# Fitting a helical minibinder to a patch of loops

How can a helix grip a surface that is mostly loop, where aromatic rings, charged side chains and backbone groups lie close together? The rings call for nonpolar company, while polar groups need partners to replace the water they lose. This is the problem posed by a site on 5-deoxy-glucuronate isomerase from Actinomycetes. All structures and binding outcomes here are computed, not measured.

Target sequence: MSYGANDPRSAIAAGRQTPARPNAPAQFLDLSELEPDEISSLGSRTWWVRGQNMVVAHTQARAGERLERAGQADEYMVVFPDAGAVAEIGTGTDKATVTDRSVVVVPAGDSHVEVRSDTTVVRLFSVRSADLLDRCRNRSAYAEPDPNVAPFEPWPDPVDGPRVRIYPVADHPYEPGRFGRIFRCSTVMVNLFDADFGPRDPANLSPHHHDDFEQYSLTVAGRWVHHIRTPWTRDLADWRPDEHVEVASPSVTVIPPPAVHTSRSVGQGVNQLIDVFCPPRLDFSERPGWVLNDAEYPLPPGARP

Starting binder: MKEGFDRMSEEERQALKDELKEKYPDDAEVIDDVFDVFRDDDATYDELQDEMRRLHEENRDAFFDAFDRLMR

Predicted starting complex, target first:
Amino acid sequence: MSYGANDPRSAIAAGRQTPARPNAPAQFLDLSELEPDEISSLGSRTWWVRGQNMVVAHTQARAGERLERAGQADEYMVVFPDAGAVAEIGTGTDKATVTDRSVVVVPAGDSHVEVRSDTTVVRLFSVRSADLLDRCRNRSAYAEPDPNVAPFEPWPDPVDGPRVRIYPVADHPYEPGRFGRIFRCSTVMVNLFDADFGPRDPANLSPHHHDDFEQYSLTVAGRWVHHIRTPWTRDLADWRPDEHVEVASPSVTVIPPPAVHTSRSVGQGVNQLIDVFCPPRLDFSERPGWVLNDAEYPLPPGARP
Amino acid sequence: MKEGFDRMSEEERQALKDELKEKYPDDAEVIDDVFDVFRDDDATYDELQDEMRRLHEENRDAFFDAFDRLMR
């Protein structure tokens, strides 16, 4: 939120005015309407999308598919958003089995995801995954770094050291009043929102903005409208009109700071959304009970964002 | 919301409920619960969403079929 005139922070914002530069546009990738970037010999279909700090690989995987990483720089997440997902996750020394909707954290180094059922696999990598950047269909948007986005820095290692960690969604059943289901590792945070059944009430939206980090909104079911307002700058030539973009599922929407944004379900059936942040959000992480796996992941030092 | 439900007479609603219970004989309670959510004219939007979320998490085909039929 922009500071009001009577907020003490308004003087800080005025004293920190940046030179006139265009704010980056949001990017709306409706994968249901886009040809995949890769099709495997088994017929698995993968779309690669990036932001400034993160890479998303959305794979509609066929049973038997093996998704590998060699020399991965840091932890990454694997989300299995569909019921009935079965997969084996392995590293050189660690092995674990997914048997349903889950969030998985995979350590740096060599690893694989071996899918045992046809299912969606969403992999989330930090921008330090340099070999993946050129695979992203929207890579040209990042030929110049977005100066509004704070540089990526990983958070501290997990308490008991790196290992494959599986967080089945069913271990945290729906609970009224909880803000989705939030999990994080040292590089990425996901929020698996509770589903909306039919369209959301348009009279109760929650527009907001971030000062220096991106949001990645991944629709996994239904239809959604993303409402985006890019704040005006001093230079009229850099203004962007408000955007109200309907997407189906699956989709990836990259929302840069400081865009004001809110999303609403508009589908008549089940509507499901996952928000992603890279690095994790400190404000969510400091709220007791919000990050469901916080016992395993220390907060960064107060001197580090 | 409720467009399919609202277009039906009470006789049509009962016939649909009976049809669904025949199709999903082990899920009669789930079907009753979905119909009860759609009948509740006094519940707020958020209250209806809370109940639908609880039912949805049981991951039953009966829920998805009933929901689709009552929405359309």

The binder has 72 residues, and every residue named with a higher number belongs to the target. At the start, binder helices 4 and 5 face the site. Their M52, H56, F63 and F67 gather around target F197, while D50, R54 and E57 lie against target Y174, and R53 touches both rings. Each variant is built on the best design so far, called the baseline, and compared with it.

## 1. What happens with R53M and F63S?

The variant is expected to be a much weaker binder. In the baseline, R53 lies against target Y174, D194 and F197, hydrogen-bonds to the A195 backbone and forms a salt bridge with D196. Methionine cannot supply those polar bonds, and serine lacks the ring that F63 sets against F197. No reliable binding pose emerges, so either loss is only a possible cause.

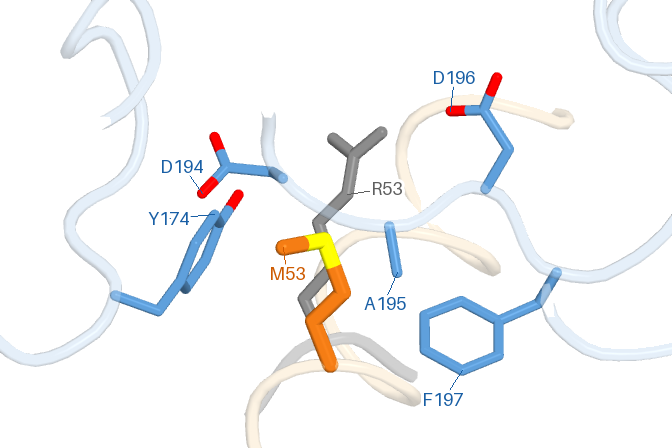
R53M laid onto the baseline pose, with the old side chain gray, the new one orange, and target Y174, D194, A195, D196 and F197 blue. Throughout, dashed lines are the polar contacts of just the one model drawn; the text counts only contacts that most of the models share.

## 2. How does the binder respond to M1F and H56Y?

These substitutions are predicted to destabilize the complex greatly. H56 rests on target F197, which the N-terminal M1 only grazes. Both replacements are bulkier and might crowd that ring, but the variant cannot be placed reliably enough to tell.

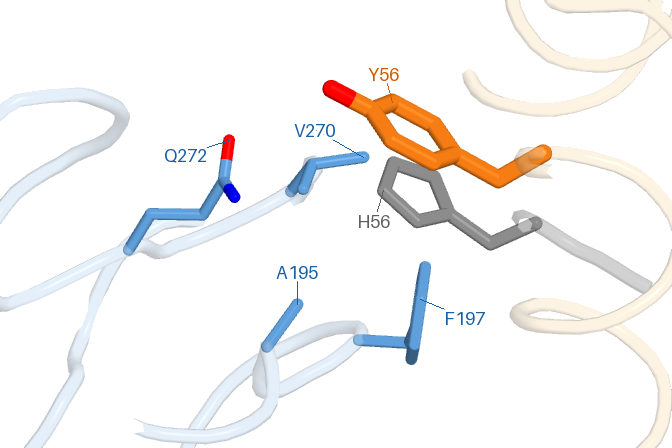
H56Y overlaid on the baseline pose, beside target A195, F197, V270 and Q272.

## 3. What do R53Y and E57Q do?

The modelled interaction gets much weaker. These helix 4 neighbours form salt bridges in the baseline, R53 with target D196 and E57 with target R181. Both replacements are neutral, so lost charge pairing is a plausible cause, although there is no trustworthy pose to inspect.

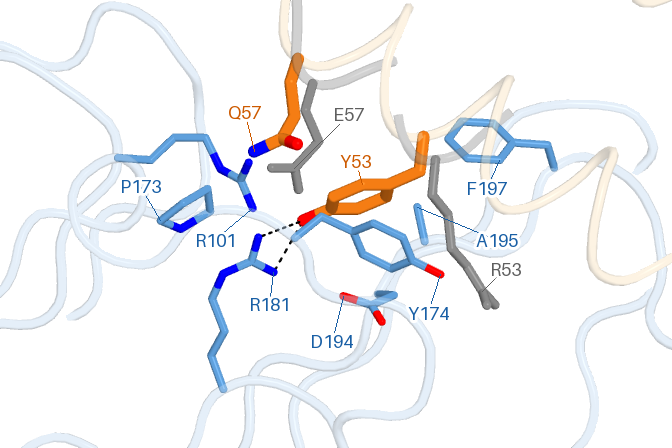
R53Y and E57Q with target R101, P173, Y174, R181, D194, A195 and F197.

## 4. Where do R53K and M71Q leave the design?

It scores far below the baseline, with no dependable pose. Lysine keeps the charge but lacks arginine's flat, branched tip, which may be what lets R53 engage target A195 and D196 together. M71, on helix 5, only brushes target G198 and Q268, though its substitution could also contribute.

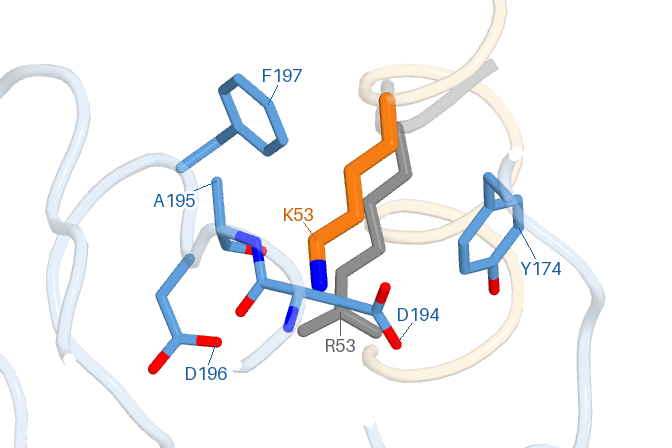
R53K overlaid on the baseline pose, among target Y174, D194, A195, D196 and F197.

## 5. What is the effect of M71S and R72N?

This variant is expected to be a stronger binder and becomes the baseline. At the binder's C-terminus, S71 brushes target Q268 and G269, where methionine brushed G198 and Q268. N72 just reaches Q268, whereas arginine had no lasting contact. Meanwhile, E57 loses its hydrogen bond to the target Y174 backbone. These contacts do not explain the gain.

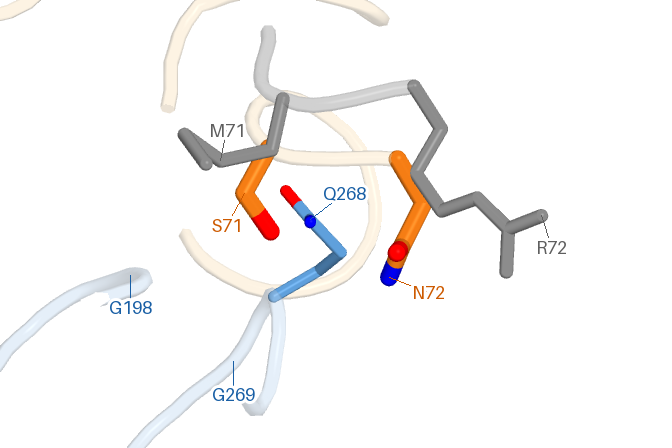
M71S and R72N near target G198, Q268 and G269.

## 6. How do D50K and R54Y fare?

The pair is predicted to destabilize the complex severely. Both original residues lean on target Y174, and D50 also hydrogen-bonds to it. Lysine cannot accept that bond, and tyrosine puts a rigid ring in place of a flexible chain. Either might spoil the fit, but the pose is too uncertain to say.

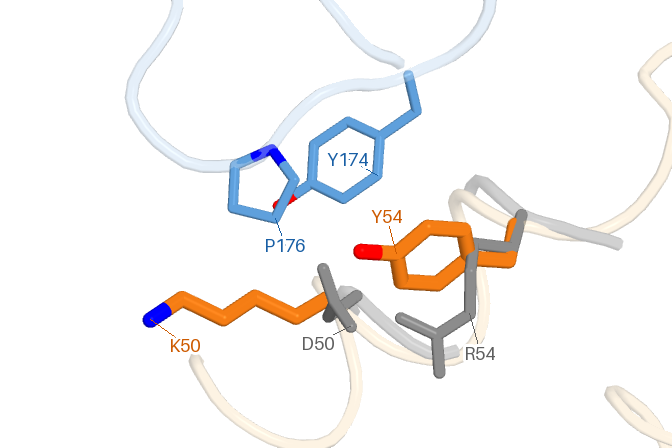
R54Y and D50K beside target Y174 and P176.

## 7. What follows from E3D and F63H?

The modelled interaction gets weaker. H63 still meets target F197, but its smaller, more polar ring probably covers it less well. On helix 1, the shorter D3 gives up a faint contact with target Q268, and binder M1 also stops resting on F197. Either substitution could be responsible.

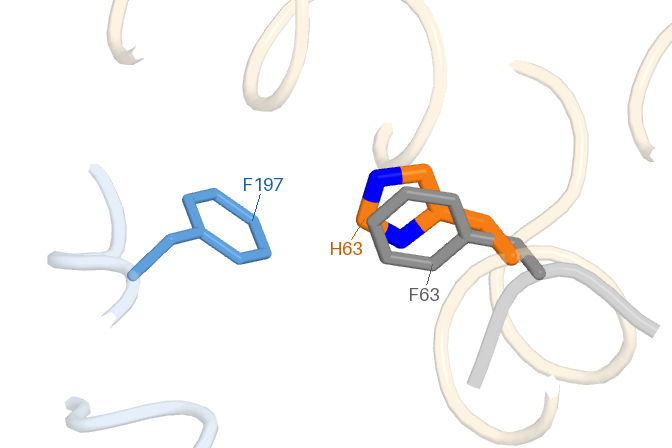
F63H next to target F197.

## 8. How does a variant with F63Y and N72S compare?

It is expected to be a much weaker binder, and its position on the target is unresolved. Tyrosine adds a hydroxyl to the ring that meets target F197, where there may be no room or polar partner for it. N72 only skims target Q268, making its replacement the less obvious suspect.

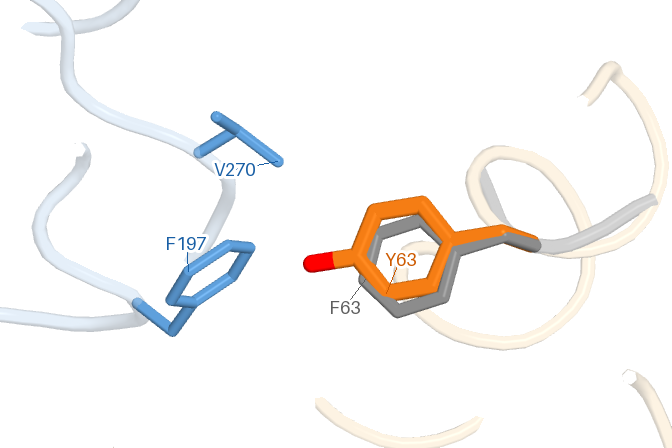
F63Y overlaid on the baseline pose, with target F197 and V270.

## 9. What comes of pairing M52L with F63R?

The variant scores far below the baseline and has no reliable pose. Both original side chains press on target F197. Leucine stays nonpolar, whereas arginine brings a charge into the cluster, so F63R seems the likelier cause.

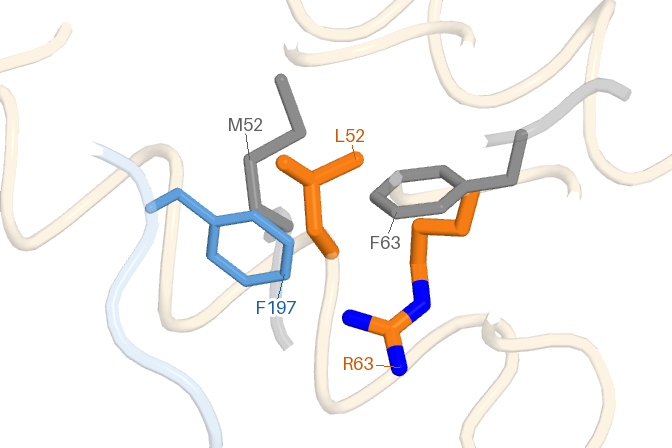
M52L and F63R around target F197.

## 10. What changes with E51R and H56F?

These substitutions are predicted to stabilize the complex, and both are carried forward. Where H56 met target F197, F56 also reaches A195 and V270, and binder R54 gains contact with target P176. Phenylalanine plausibly suits this nonpolar patch better than histidine. Position 51, also on helix 4, makes no lasting target contact before or after, but an indirect contribution remains possible.

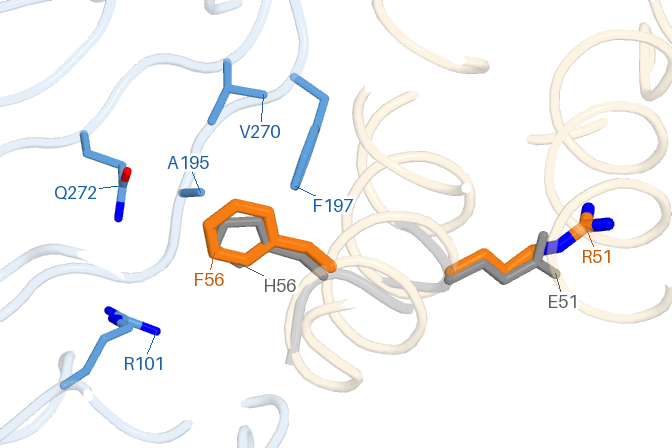
H56F and E51R with target R101, A195, F197, V270 and Q272.

## 11. What happens when F5W accompanies M52L?

The modelled interaction gets stronger, giving a new baseline. L52 lies against target F197 as methionine did, and F56 now also reaches target Q272. On helix 1, neither F5 nor W5 holds a target contact. The pair may adjust the binder's own packing, though the credit cannot be divided. Leucine's presence here adds to the suspicion against F63R in variant 9.

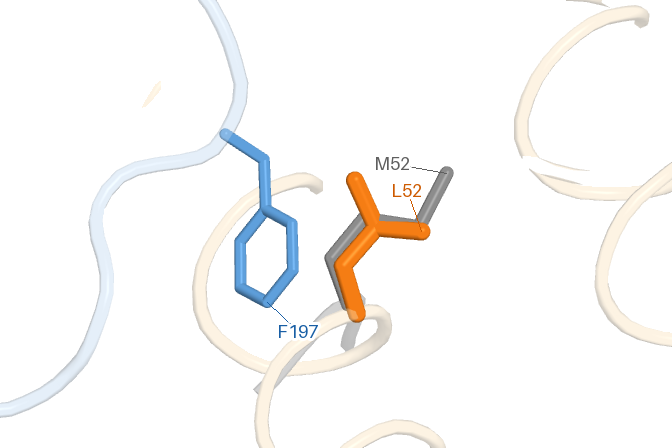
M52L beside target F197.

## 12. How do L52N and F67W affect the complex?

They are predicted to destabilize it greatly. N52 still touches target F197, and W67 keeps phenylalanine's contacts with F197, G269 and V270. W67 and S71 even gain hydrogen bonds to the target Q268 backbone. However, M1 leaves F197, and binder R60 settles on target A83, close to the like-charged R101. That repulsion, or a polar amide in the nonpolar cluster, may outweigh the new bonds.

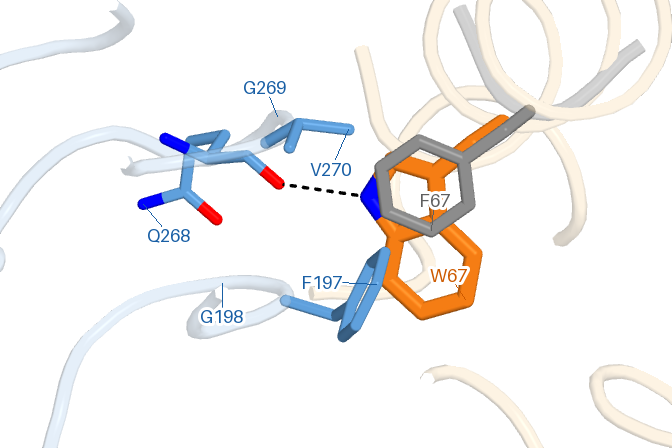
F67W with target F197, G198, Q268, G269 and V270.

## 13. What is the result of R53S and F63M?

The design is expected to be a much weaker binder. S53 retains only the contact with target Y174, losing D194, F197, the A195 hydrogen bond and the D196 salt bridge. M63 no longer holds on to F197. Serine appears too short for arginine's job, and methionine seems a poor stand-in for a flat ring.

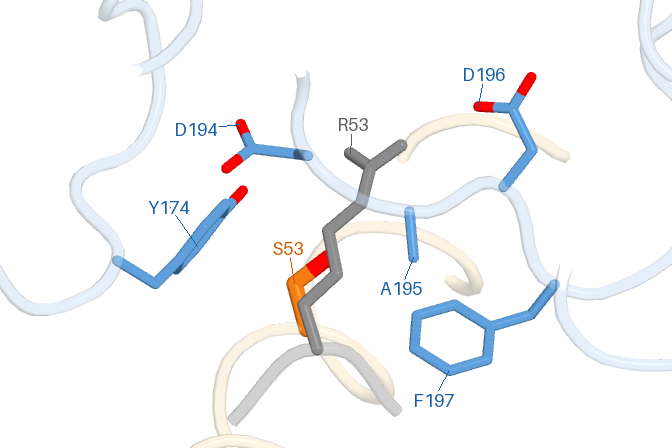
R53S among target Y174, D194, A195, D196 and F197.

## 14. Where does a variant with R53H and F67T stand?

It scores far below the baseline, without a credible pose. Histidine is shorter than arginine and mostly neutral, so it probably cannot bridge to target D196. Threonine is likely too small to span target F197, G269 and V270 as F67 does.

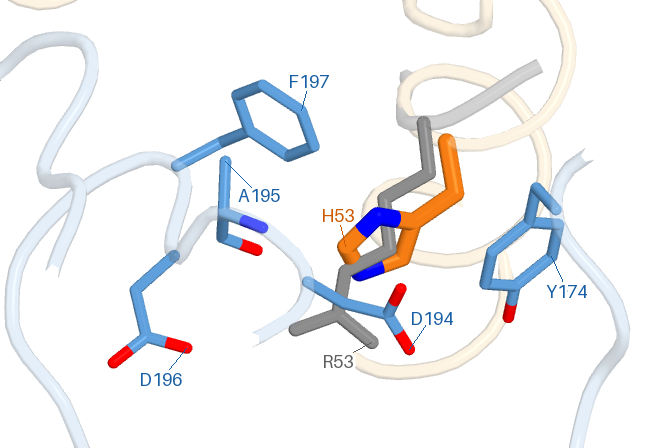
R53H with target Y174, D194, A195, D196 and F197.

## 15. What do E3R and F56K bring?

The modelled interaction gets far weaker, and the pose becomes uncertain. In the baseline, E3 rests on target Q268, while F56 nestles among R101, A195, F197, V270 and Q272. Lysine would remove that ring and put a positive charge near R101, a plausible penalty. The charge reversal at position 3 may add to it.

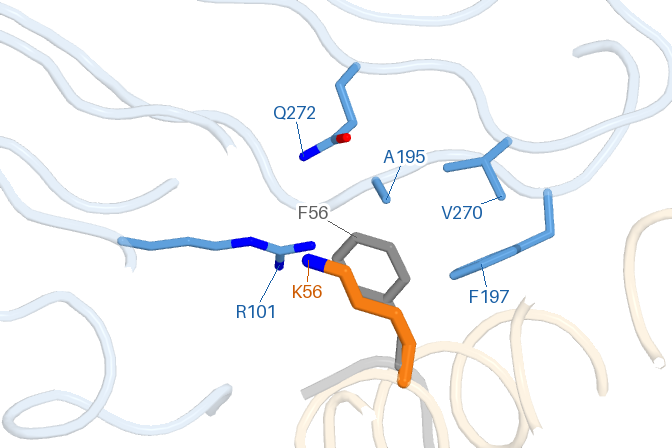
F56K overlaid on the baseline pose, among target R101, A195, F197, V270 and Q272.

## 16. How does the design take N59D and F67R?

The pair is predicted to destabilize the complex sharply. N59, in a binder loop, touches target A83 and hydrogen-bonds to D100, which aspartate could repel. Arginine would bring a charge to the largely nonpolar surface under F67. With no dependable pose, both explanations are inferences.

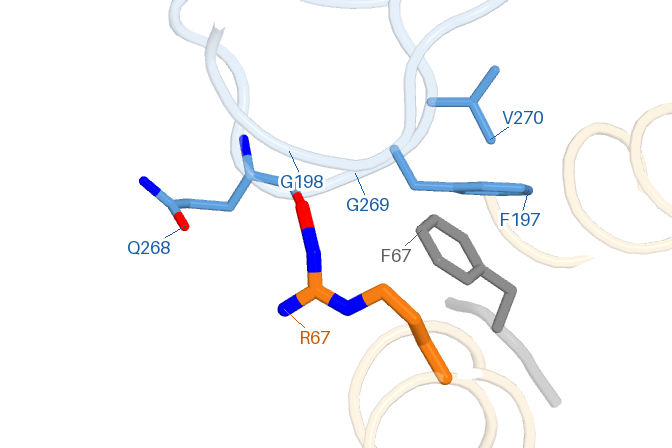
F67R near target F197, G198, Q268, G269 and V270.

## 17. What about F63N with F64L?

This variant is expected to be a much weaker binder. N63 loses hold of target F197, while its helix 5 neighbour trades a glancing contact with target R101 for one with V270. F56 also parts from target A195 and V270, and M1 from G198. This suggests that one or both original rings help position other binder side chains.

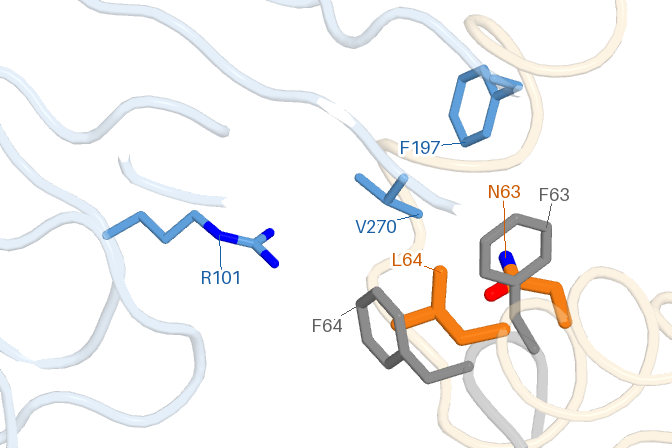
F64L and F63N with target R101, F197 and V270.

## What does this target want from a binder?

The best design is variant 11, which carries F5W, E51R, M52L, H56F, M71S and R72N. It scores far above the starting design, and its interface is predicted with confidence.

Its sequence: MKEGWDRMSEEERQALKDELKEKYPDDAEVIDDVFDVFRDDDATYDELQDRLRRLFEENRDAFFDAFDRLSN

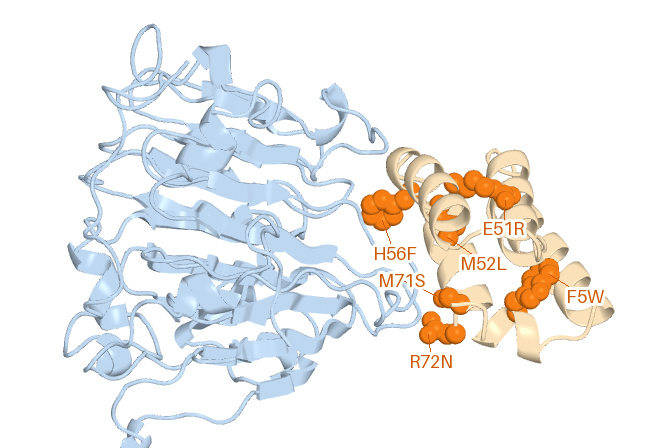
The whole final complex, with the target pale blue, the binder pale orange and side chains that differ from the start as orange spheres.

The predictions favor a nonpolar cluster around target F197, with leucine at binder position 52 and phenylalanine at 56, 63 and 67. Beside it they favor arginine at 53, which combines packing, a backbone hydrogen bond and a salt bridge with target D196. Every variant replacing R53 or F63 scores below its baseline, even with a close chemical relative, although each also carries a second substitution.

Around this core, the preferred design keeps D50, R54 and E57 against target Y174, with E57 paired to R181. The amides Q49 and N59 hydrogen-bond to the target's F197 backbone and D100, respectively.

The predictions argue against putting charged or small polar side chains in the cluster, removing the salt bridges, or placing like charges near target D100 and R101. Extra hydrogen bonds do not guarantee a better modelled complex, and since substitutions always come in pairs here, each single position's preference remains an inference.